Designing a nanobody against SpoVG

A tyrosine stands out on the part of septation protein SpoVG considered here, a large aromatic ring in a stretch rich in lysines and acidic residues. The target comes from an unclassified Elusimicrobiota bacterium, and the binder is a 117-residue nanobody with three variable loops, CDR1 to CDR3. All structures here are predicted, and every change in binding is a model's rating of the interface, not a measurement.

Target sequence: MEITEVRITPRPEEKLKAYVDITLDSCFVVHNIRIVKLEKGLRVFMPARKKEDGTYKEIAHPITSDFRKRLEEKILAAYETKSKEIA

Starting nanobody: DVQLVESGGGVVQPGGSLRLSCVASGYTDYILGMGWYRQAPGKEREKVAHIYYDGDTNYADSAKGRFTISRDESKNTVYLQMNSLRPEDTAAYYCRADLGFGNPSYWGQGTLVTVSS

Backbone model:
């Protein structure tokens, strides 16, 4: 499974840095991925719903460690590129 | 893996206050939210309050106006300030953390709160 496009929409917020869309194998899109600044650096969060019991449930996420790492790397690299373009 | 350690429980009189603390350690980078649940003897565990990574909060009706959840991200700590305590608040209070990427939720060992006259 290839990540064929990463689209970054930057946000002017202290913690929420961007929304992200990814395209998988040129045929499937995942919306509402977030880049969030935490104390230890930038982190990628999958789209999730708030449930009635007050918890979050992810609606789409990687299920293997290798794909999760590749996904995070591609997203963060695209964010850095986007940030340089704007600066 | 995340470890959660609660503290701050004890015995108080009706109308009193307590502040519970929950310290998260281990793999904390992907915590989506943390919260407090309680279980009285013979009852099911129920939500008390929850705080999300973006700062949004959610309270059970029984906690609104009396309890306040807050977070100190620098210490990976979530607090529950409990005011105007009632005997009905007597329970074991548990911290919960929800993590991303399909990880299970993690629970602490609990801290006992007893409200009695």
């Amino acid at each position: 499974m290839e990540i064929t496009e990463v689209r970054i929409t930057p946000r002017p917020e202290e913690k929420l840095k961007a929304y992200v869309d990814i395209t998988l194998d040129s045929c499937f899109v995942v919306h509402n991925i977030r880049i969030v600044k935490l104390e230890k650096g930038l982190r990628v969060f999958m789209p999730a719903r708030k449930k009635e019991d007050g918890t979050y449930k992810e609606i789409a996420h990687p299920i293997t460690s290798d794909f999760r790492k590749r996904l995070e790397e591609k997203i963060l690299a695209a964010y850095e590129t986007k940030s340089k373009e704007i600066a | 893996d995340v470890q959660l350690v609660e503290s701050g429980g004890g015995v108080v009189q009706p109308g009193g206050s307590l502040r519970l603390s929950c310290v998260a350690s281990g793999y904390t980078d992907y915590i989506l939210g943390m919260g407090w649940y309680r279980q009285a003897p013979g009852k099911e565990r129920e939500k008390v309050a929850h705080i999300y990574y973006d700062g949004d909060t959610n309270y059970a009706d029984s906690a609104k106006g009396r309890f306040t959840i807050s977070r100190d991200e620098s210490k990976n700590t979530v607090y529950l300030q409990m005011n105007s305590l009632r005997p009905e608040d007597t329970a074991a209070y548990y911290c919960r953390a929800d993590l991303g990427f399909g990880n299970p939720s993690y629970w602490g060992q609990g801290t006992l709160v007893t409200v009695s006259s």

Numbering runs sequentially along each chain, without an antibody scheme. Mutations are always in the nanobody, and each mutant is built on the running best and compared with it. That is initially the starting design, which the model cannot place reliably on the target.

Mutant 1 has histidine in place of Asn58 in CDR2, a residue with no dependable contacts yet. It is about level by the score and is not kept. Its placement remains uncertain.

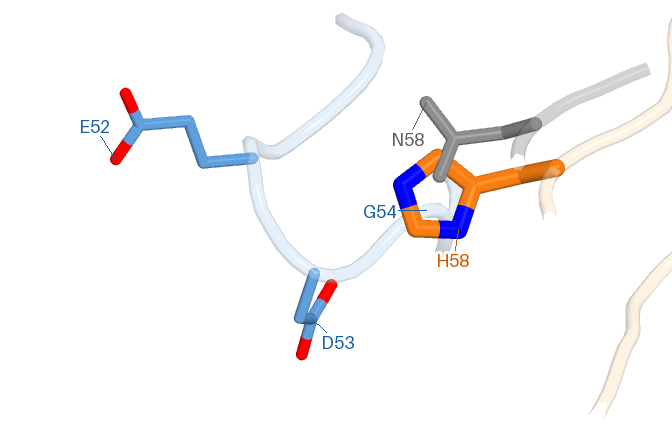
Histidine in place of Asn58, with target Glu52, Asp53 and Gly54; in close-ups the old side chain is gray, the new one orange and the target's residues blue. Only one of the repeated predictions is pictured each time, with dashes for its possible hydrogen bonds; a bond that most other predictions lack is treated as absent in the text.

Mutant 2 puts asparagine in place of Leu32 in CDR1 and phenylalanine in place of Tyr52 in CDR2, neither with established partners. The calculation disfavors the pair, and no trustworthy pose emerges to explain why.

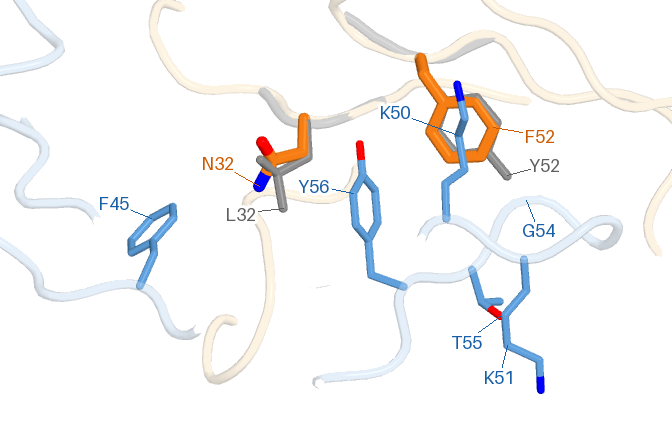
Asparagine for Leu32 and phenylalanine for Tyr52, with target Phe45, Lys50 and Tyr56, the old binder laid onto the new pose.

Mutant 3 tries isoleucine in place of Gly102 in CDR3, whose contacts are also unknown. This is predicted to weaken binding. A branched side chain restricts a backbone that glycine leaves flexible, but with the pose unsettled that explanation is a guess.

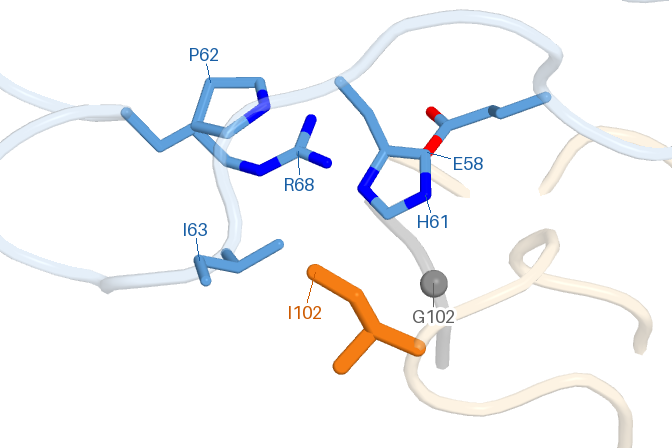
Isoleucine in place of Gly102, with target Glu58, His61, Pro62 and Arg68.

Mutant 4 combines leucine in place of Asn58 with lysine in place of Phe101 in CDR3, again without reliable contacts to start from. It is inferior by the score and still has no convincing placement, so the starting design stays.

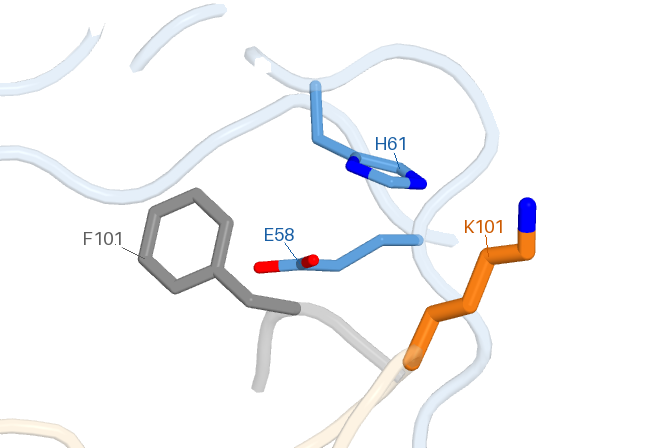
Lysine in place of Phe101, with target Glu58 and His61, the old binder laid onto the new pose.

Mutant 5 has asparagine in place of His50 in CDR2 and alanine in place of Gly100 in CDR3, both without defined partners. The calculation strongly favors it, and it becomes the running best. A confident pose appears, with Asn50 resting against target Gly54 and Ala100 just grazing target Glu58. The smaller asparagine may let the target approach, and alanine may steady CDR3, but their contributions cannot be separated.

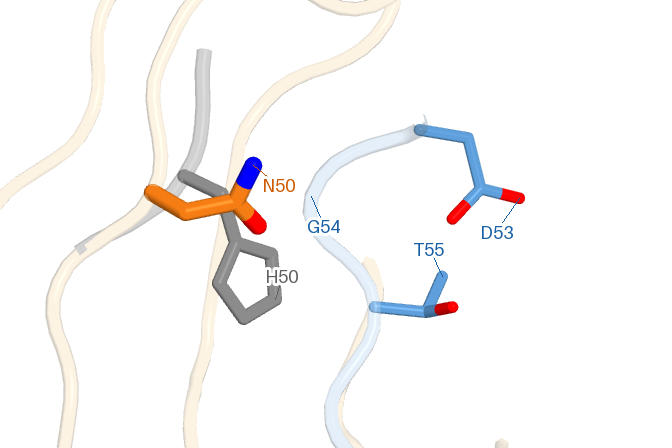
Asparagine in place of His50, with target Asp53, Gly54 and Thr55.

Mutant 6 puts aspartate in place of Tyr53, a CDR2 residue lying against target Val36, Phe45 and Tyr56. Binding is predicted to weaken greatly. The aspartate forms a salt bridge with target Arg34 and a hydrogen bond to Tyr56, but the ring's packing is gone. The nanobody's Asp54 also loses its own bridge to Arg34, and its Glu73 leaves target Glu39. Trading one salt bridge for another probably does little to repay the uncovering of a hydrophobic patch.

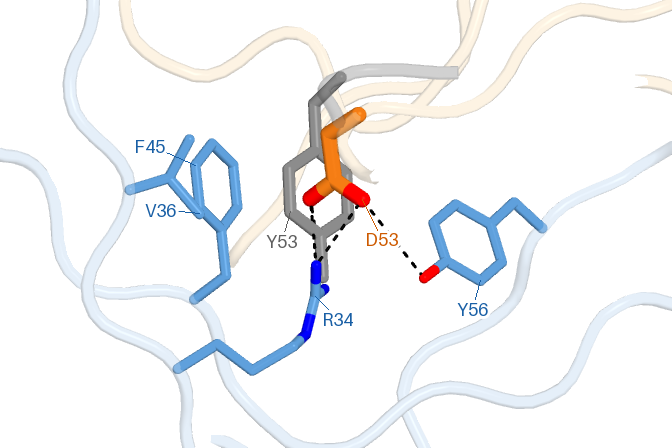
Aspartate in place of Tyr53, with target Arg34, Val36, Phe45 and Tyr56.

Mutant 7 has tyrosine in place of Asp98 in CDR3 and glycine in place of Ala100. Asp98 contacts target Thr55 and hydrogen-bonds to the backbone of target Tyr56, while Ala100 brushes Glu58. The mutant is far inferior by the score. Tyrosine keeps the Thr55 contact without the hydrogen bond, and glycine still skims Glu58. Nanobody Tyr30 gains target Glu72, but Asp29, Lys47 and Asn50 each lose a target contact. The missing backbone bond or a looser loop could be responsible.

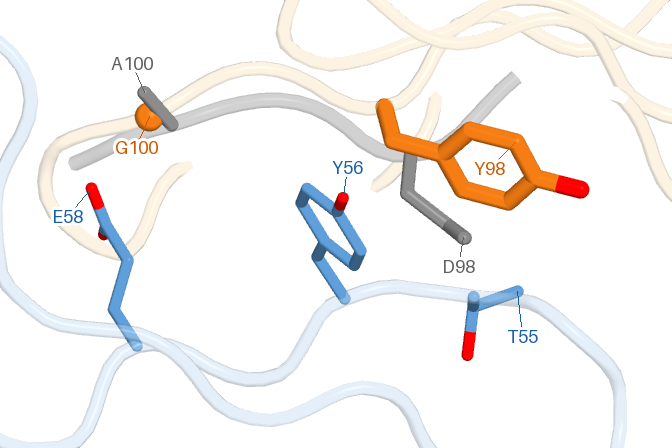
Tyrosine for Asp98 and glycine for Ala100, with target Thr55, Tyr56 and Glu58.

Mutant 8 carries asparagine in place of Asp29 in CDR1 and phenylalanine in place of Tyr52. Asp29 forms a salt bridge with target Lys40, and Tyr52 lies against target Lys50 and Tyr56 while hydrogen-bonding to the Gly54 backbone. The calculation heavily disfavors this pair. Asn29 turns to hydrogen-bond with target Arg43, while Phe52 keeps the packing but loses the backbone bond. Each mutation gives up a polar interaction, and either loss might matter.

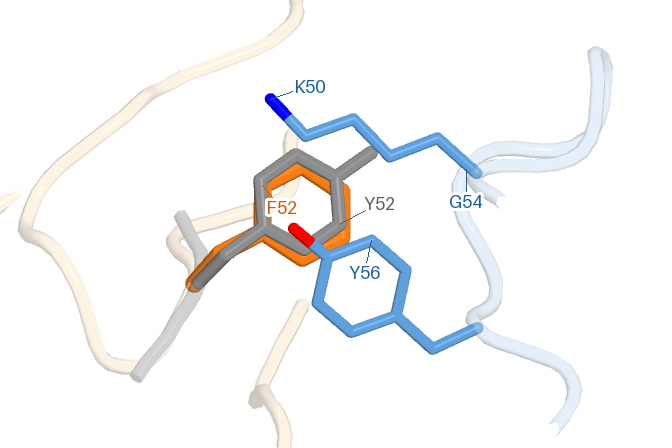
Phenylalanine in place of Tyr52, with target Lys50, Gly54 and Tyr56.

Mutant 9 places tryptophan in place of Tyr53, which covers target Val36, Phe45 and Tyr56, and histidine in place of Ala100, at the edge of target Glu58. Predicted binding is much weaker. The model can no longer settle on a pose. Both replacements are larger, so crowding is plausible at either position.

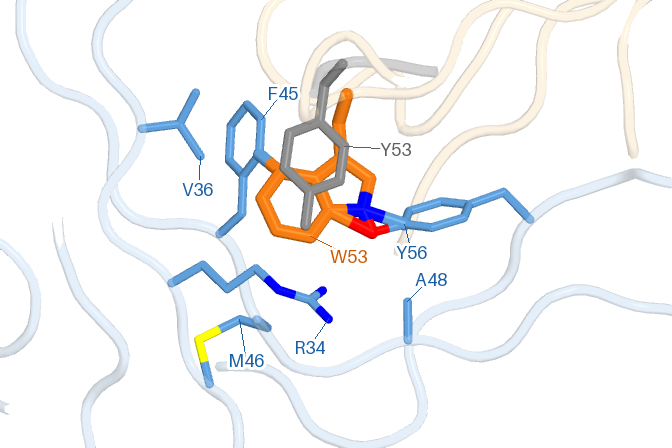
Tryptophan in place of Tyr53, with target Arg34, Val36, Phe45 and Tyr56.

Mutant 10 has aspartate in place of Gly55 and isoleucine in place of Thr57, two CDR2 residues with no persistent hold on the target. It is superior by the score, and both mutations enter the running best. Asp55 forms a salt bridge with target Lys15, while Ile57 still has no regular partner. Nanobody Lys47 and Asn50 gain hydrogen bonds to the backbones of target Asp53 and Gly54, though Tyr37 loses its bond to Asp53 and Leu32 slips off Tyr56. The added charge pair is the likeliest explanation, although it is not tested alone.

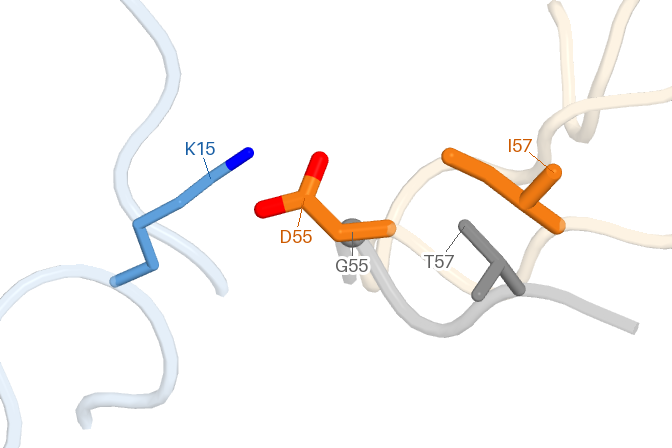
Aspartate for Gly55 and isoleucine for Thr57, with target Lys15.

Mutant 11 puts tyrosine in place of Ala100, which only lightly meets target Glu58. This is predicted to weaken binding severely. The pose becomes unreliable, as it does in the mutant carrying histidine here. A position that makes little contact may still have little room, and a ring probably does not fit.

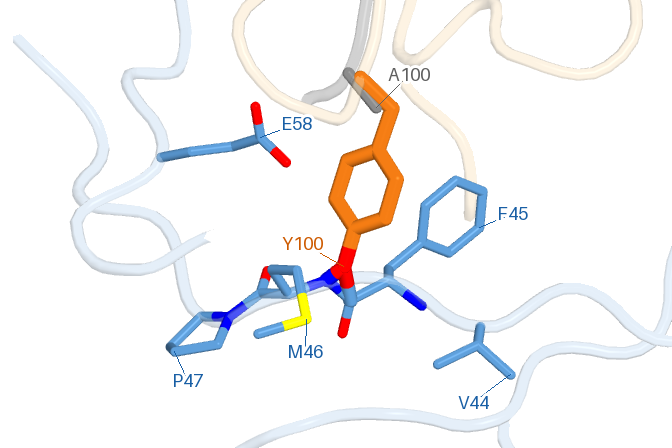
Tyrosine in place of Ala100, with target Phe45, Met46, Pro47 and Glu58.

Mutant 12 tries tryptophan in place of Arg96, a CDR3 residue just within reach of target Thr55. The calculation shows no real preference, and arginine stays. Tryptophan sits more fully against Thr55, but extra contact with this small, polar residue apparently adds little.

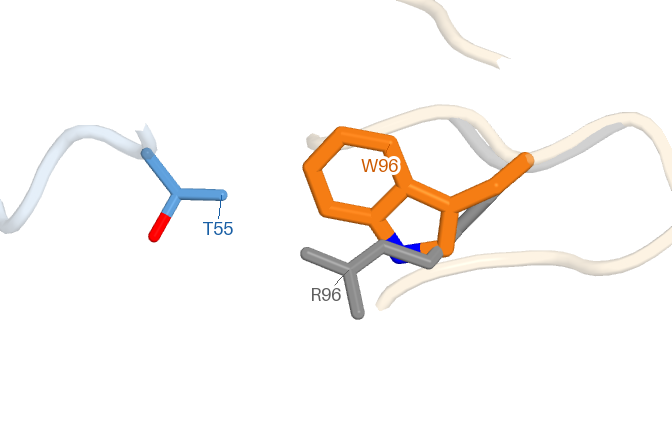
Tryptophan in place of Arg96, with target Thr55.

Mutant 13 pairs methionine in place of Leu32, which nestles against target Phe45 and Glu58, with threonine in place of Arg96, beside target Thr55. It is strongly disfavored by the calculation. No dependable pose remains. Flexible methionine may fit less snugly than leucine, or position 96 may need a large side chain, as arginine and tryptophan both are.

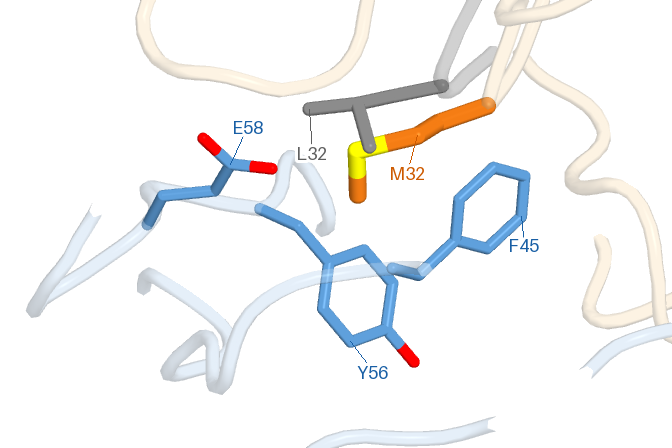
Methionine in place of Leu32, with target Phe45, Tyr56 and Glu58.

Mutant 14 has asparagine in place of Tyr52, which now lies against target Thr55 and Tyr56 and hydrogen-bonds to the Tyr56 backbone. The mutation is predicted to strengthen binding and joins the running best. Asn52 still touches Tyr56 and bonds to the backbone of target Gly54. Nanobody Asp56 loses contact with Tyr56, but Tyr30 gains packing against target Val44 and Phe45 and a bond to the Val44 backbone. A compact polar side chain may let CDR1 seat better while preserving a backbone bond, which phenylalanine's side chain cannot make.

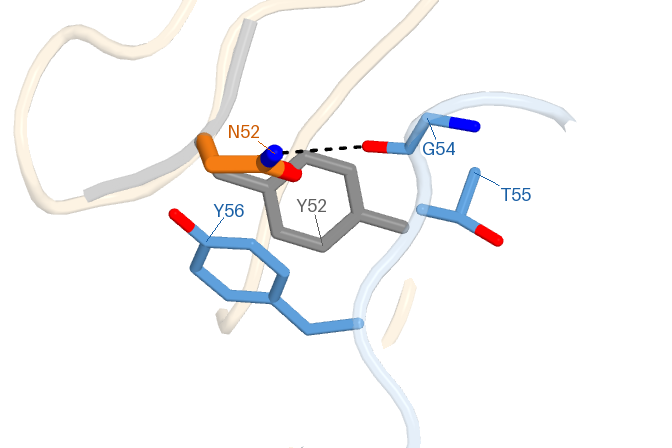
Asparagine in place of Tyr52, with target Gly54, Thr55 and Tyr56.

Mutant 15 puts threonine in place of Phe101, whose ring rests on target Met46, Pro62 and Arg68 and whose backbone hydrogen-bonds to target Glu58. By the score it is far inferior. Threonine keeps the backbone bond and adds a hydrogen bond to Arg68, but loses the ring's packing. Nanobody Asp29, Tyr30 and Gly102 also lose contacts, and Arg96 comes near the like charge of target Lys51. The ring probably anchors CDR3 on a largely nonpolar surface that threonine is too small to cover.

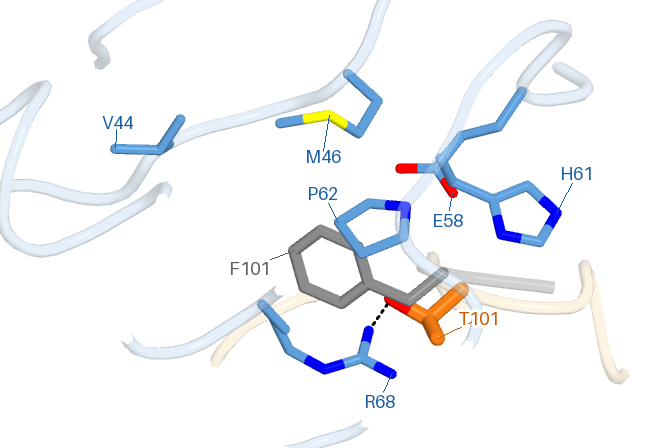
Threonine in place of Phe101, with target Met46, Glu58, Pro62 and Arg68.

Mutant 16 combines tryptophan in place of Asp29 with threonine in place of Phe101. Asp29 now holds target Arg43 through a salt bridge and a backbone hydrogen bond, and Phe101 has the contacts just described. The calculation disfavors the pair by a wide margin. Both new residues touch target Arg68, but the Arg43 bridge is gone, and nanobody Thr28, Tyr30 and Ser74 lose contacts. Threonine alone already fares badly, so tryptophan's own effect is unclear, beyond failing to rescue it.

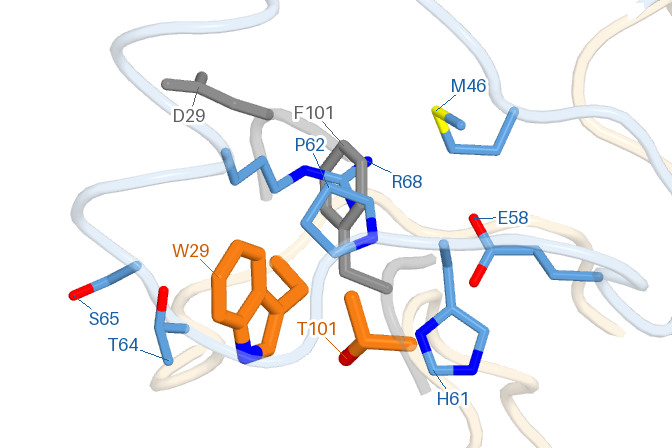
Tryptophan for Asp29 and threonine for Phe101, with target Met46, Glu58, Pro62 and Arg68.

The best design overall is mutant 14, carrying Asn50, Asn52, Asp55, Ile57 and Ala100. It is far superior to the start by the score, and its predicted interface is confident.

Final nanobody: DVQLVESGGGVVQPGGSLRLSCVASGYTDYILGMGWYRQAPGKEREKVANINYDDDINYADSAKGRFTISRDESKNTVYLQMNSLRPEDTAAYYCRADLAFGNPSYWGQGTLVTVSS

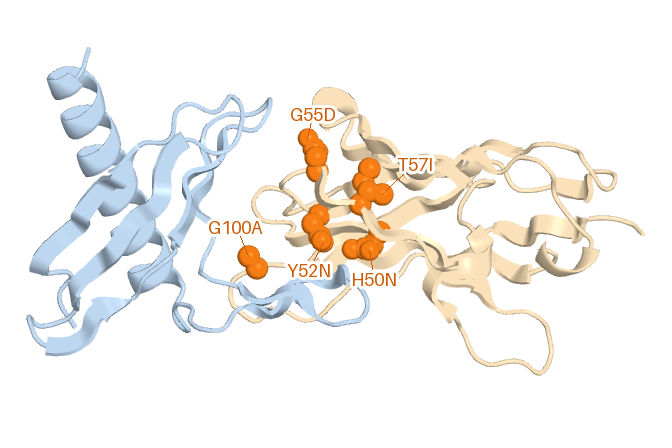
The whole final complex, target pale blue and binder pale orange, with side chains that differ from the start as orange spheres.

The predictions favor a binder with aromatic rings on two patches: Tyr53 over target Val36, Phe45 and Tyr56, and Phe101 over target Met46, Pro62 and Arg68. Nanobody Tyr30 and Leu32 add packing around Phe45. The target's backbone at Gly54 suits compact hydrogen-bonding side chains, here Asn50, Asn52 and Asn58. Its positive charges suit acids, with nanobody Asp29 meeting Arg43, Asp54 meeting Arg34, Asp56 meeting Lys50, and Asp55 and Glu73 meeting Lys15, though these pairs are not tested singly. The calculations favor keeping position 100 small, and they argue against bulk there or against exchanging the rings at 53 and 101 for short polar side chains, even ones that make a new bond.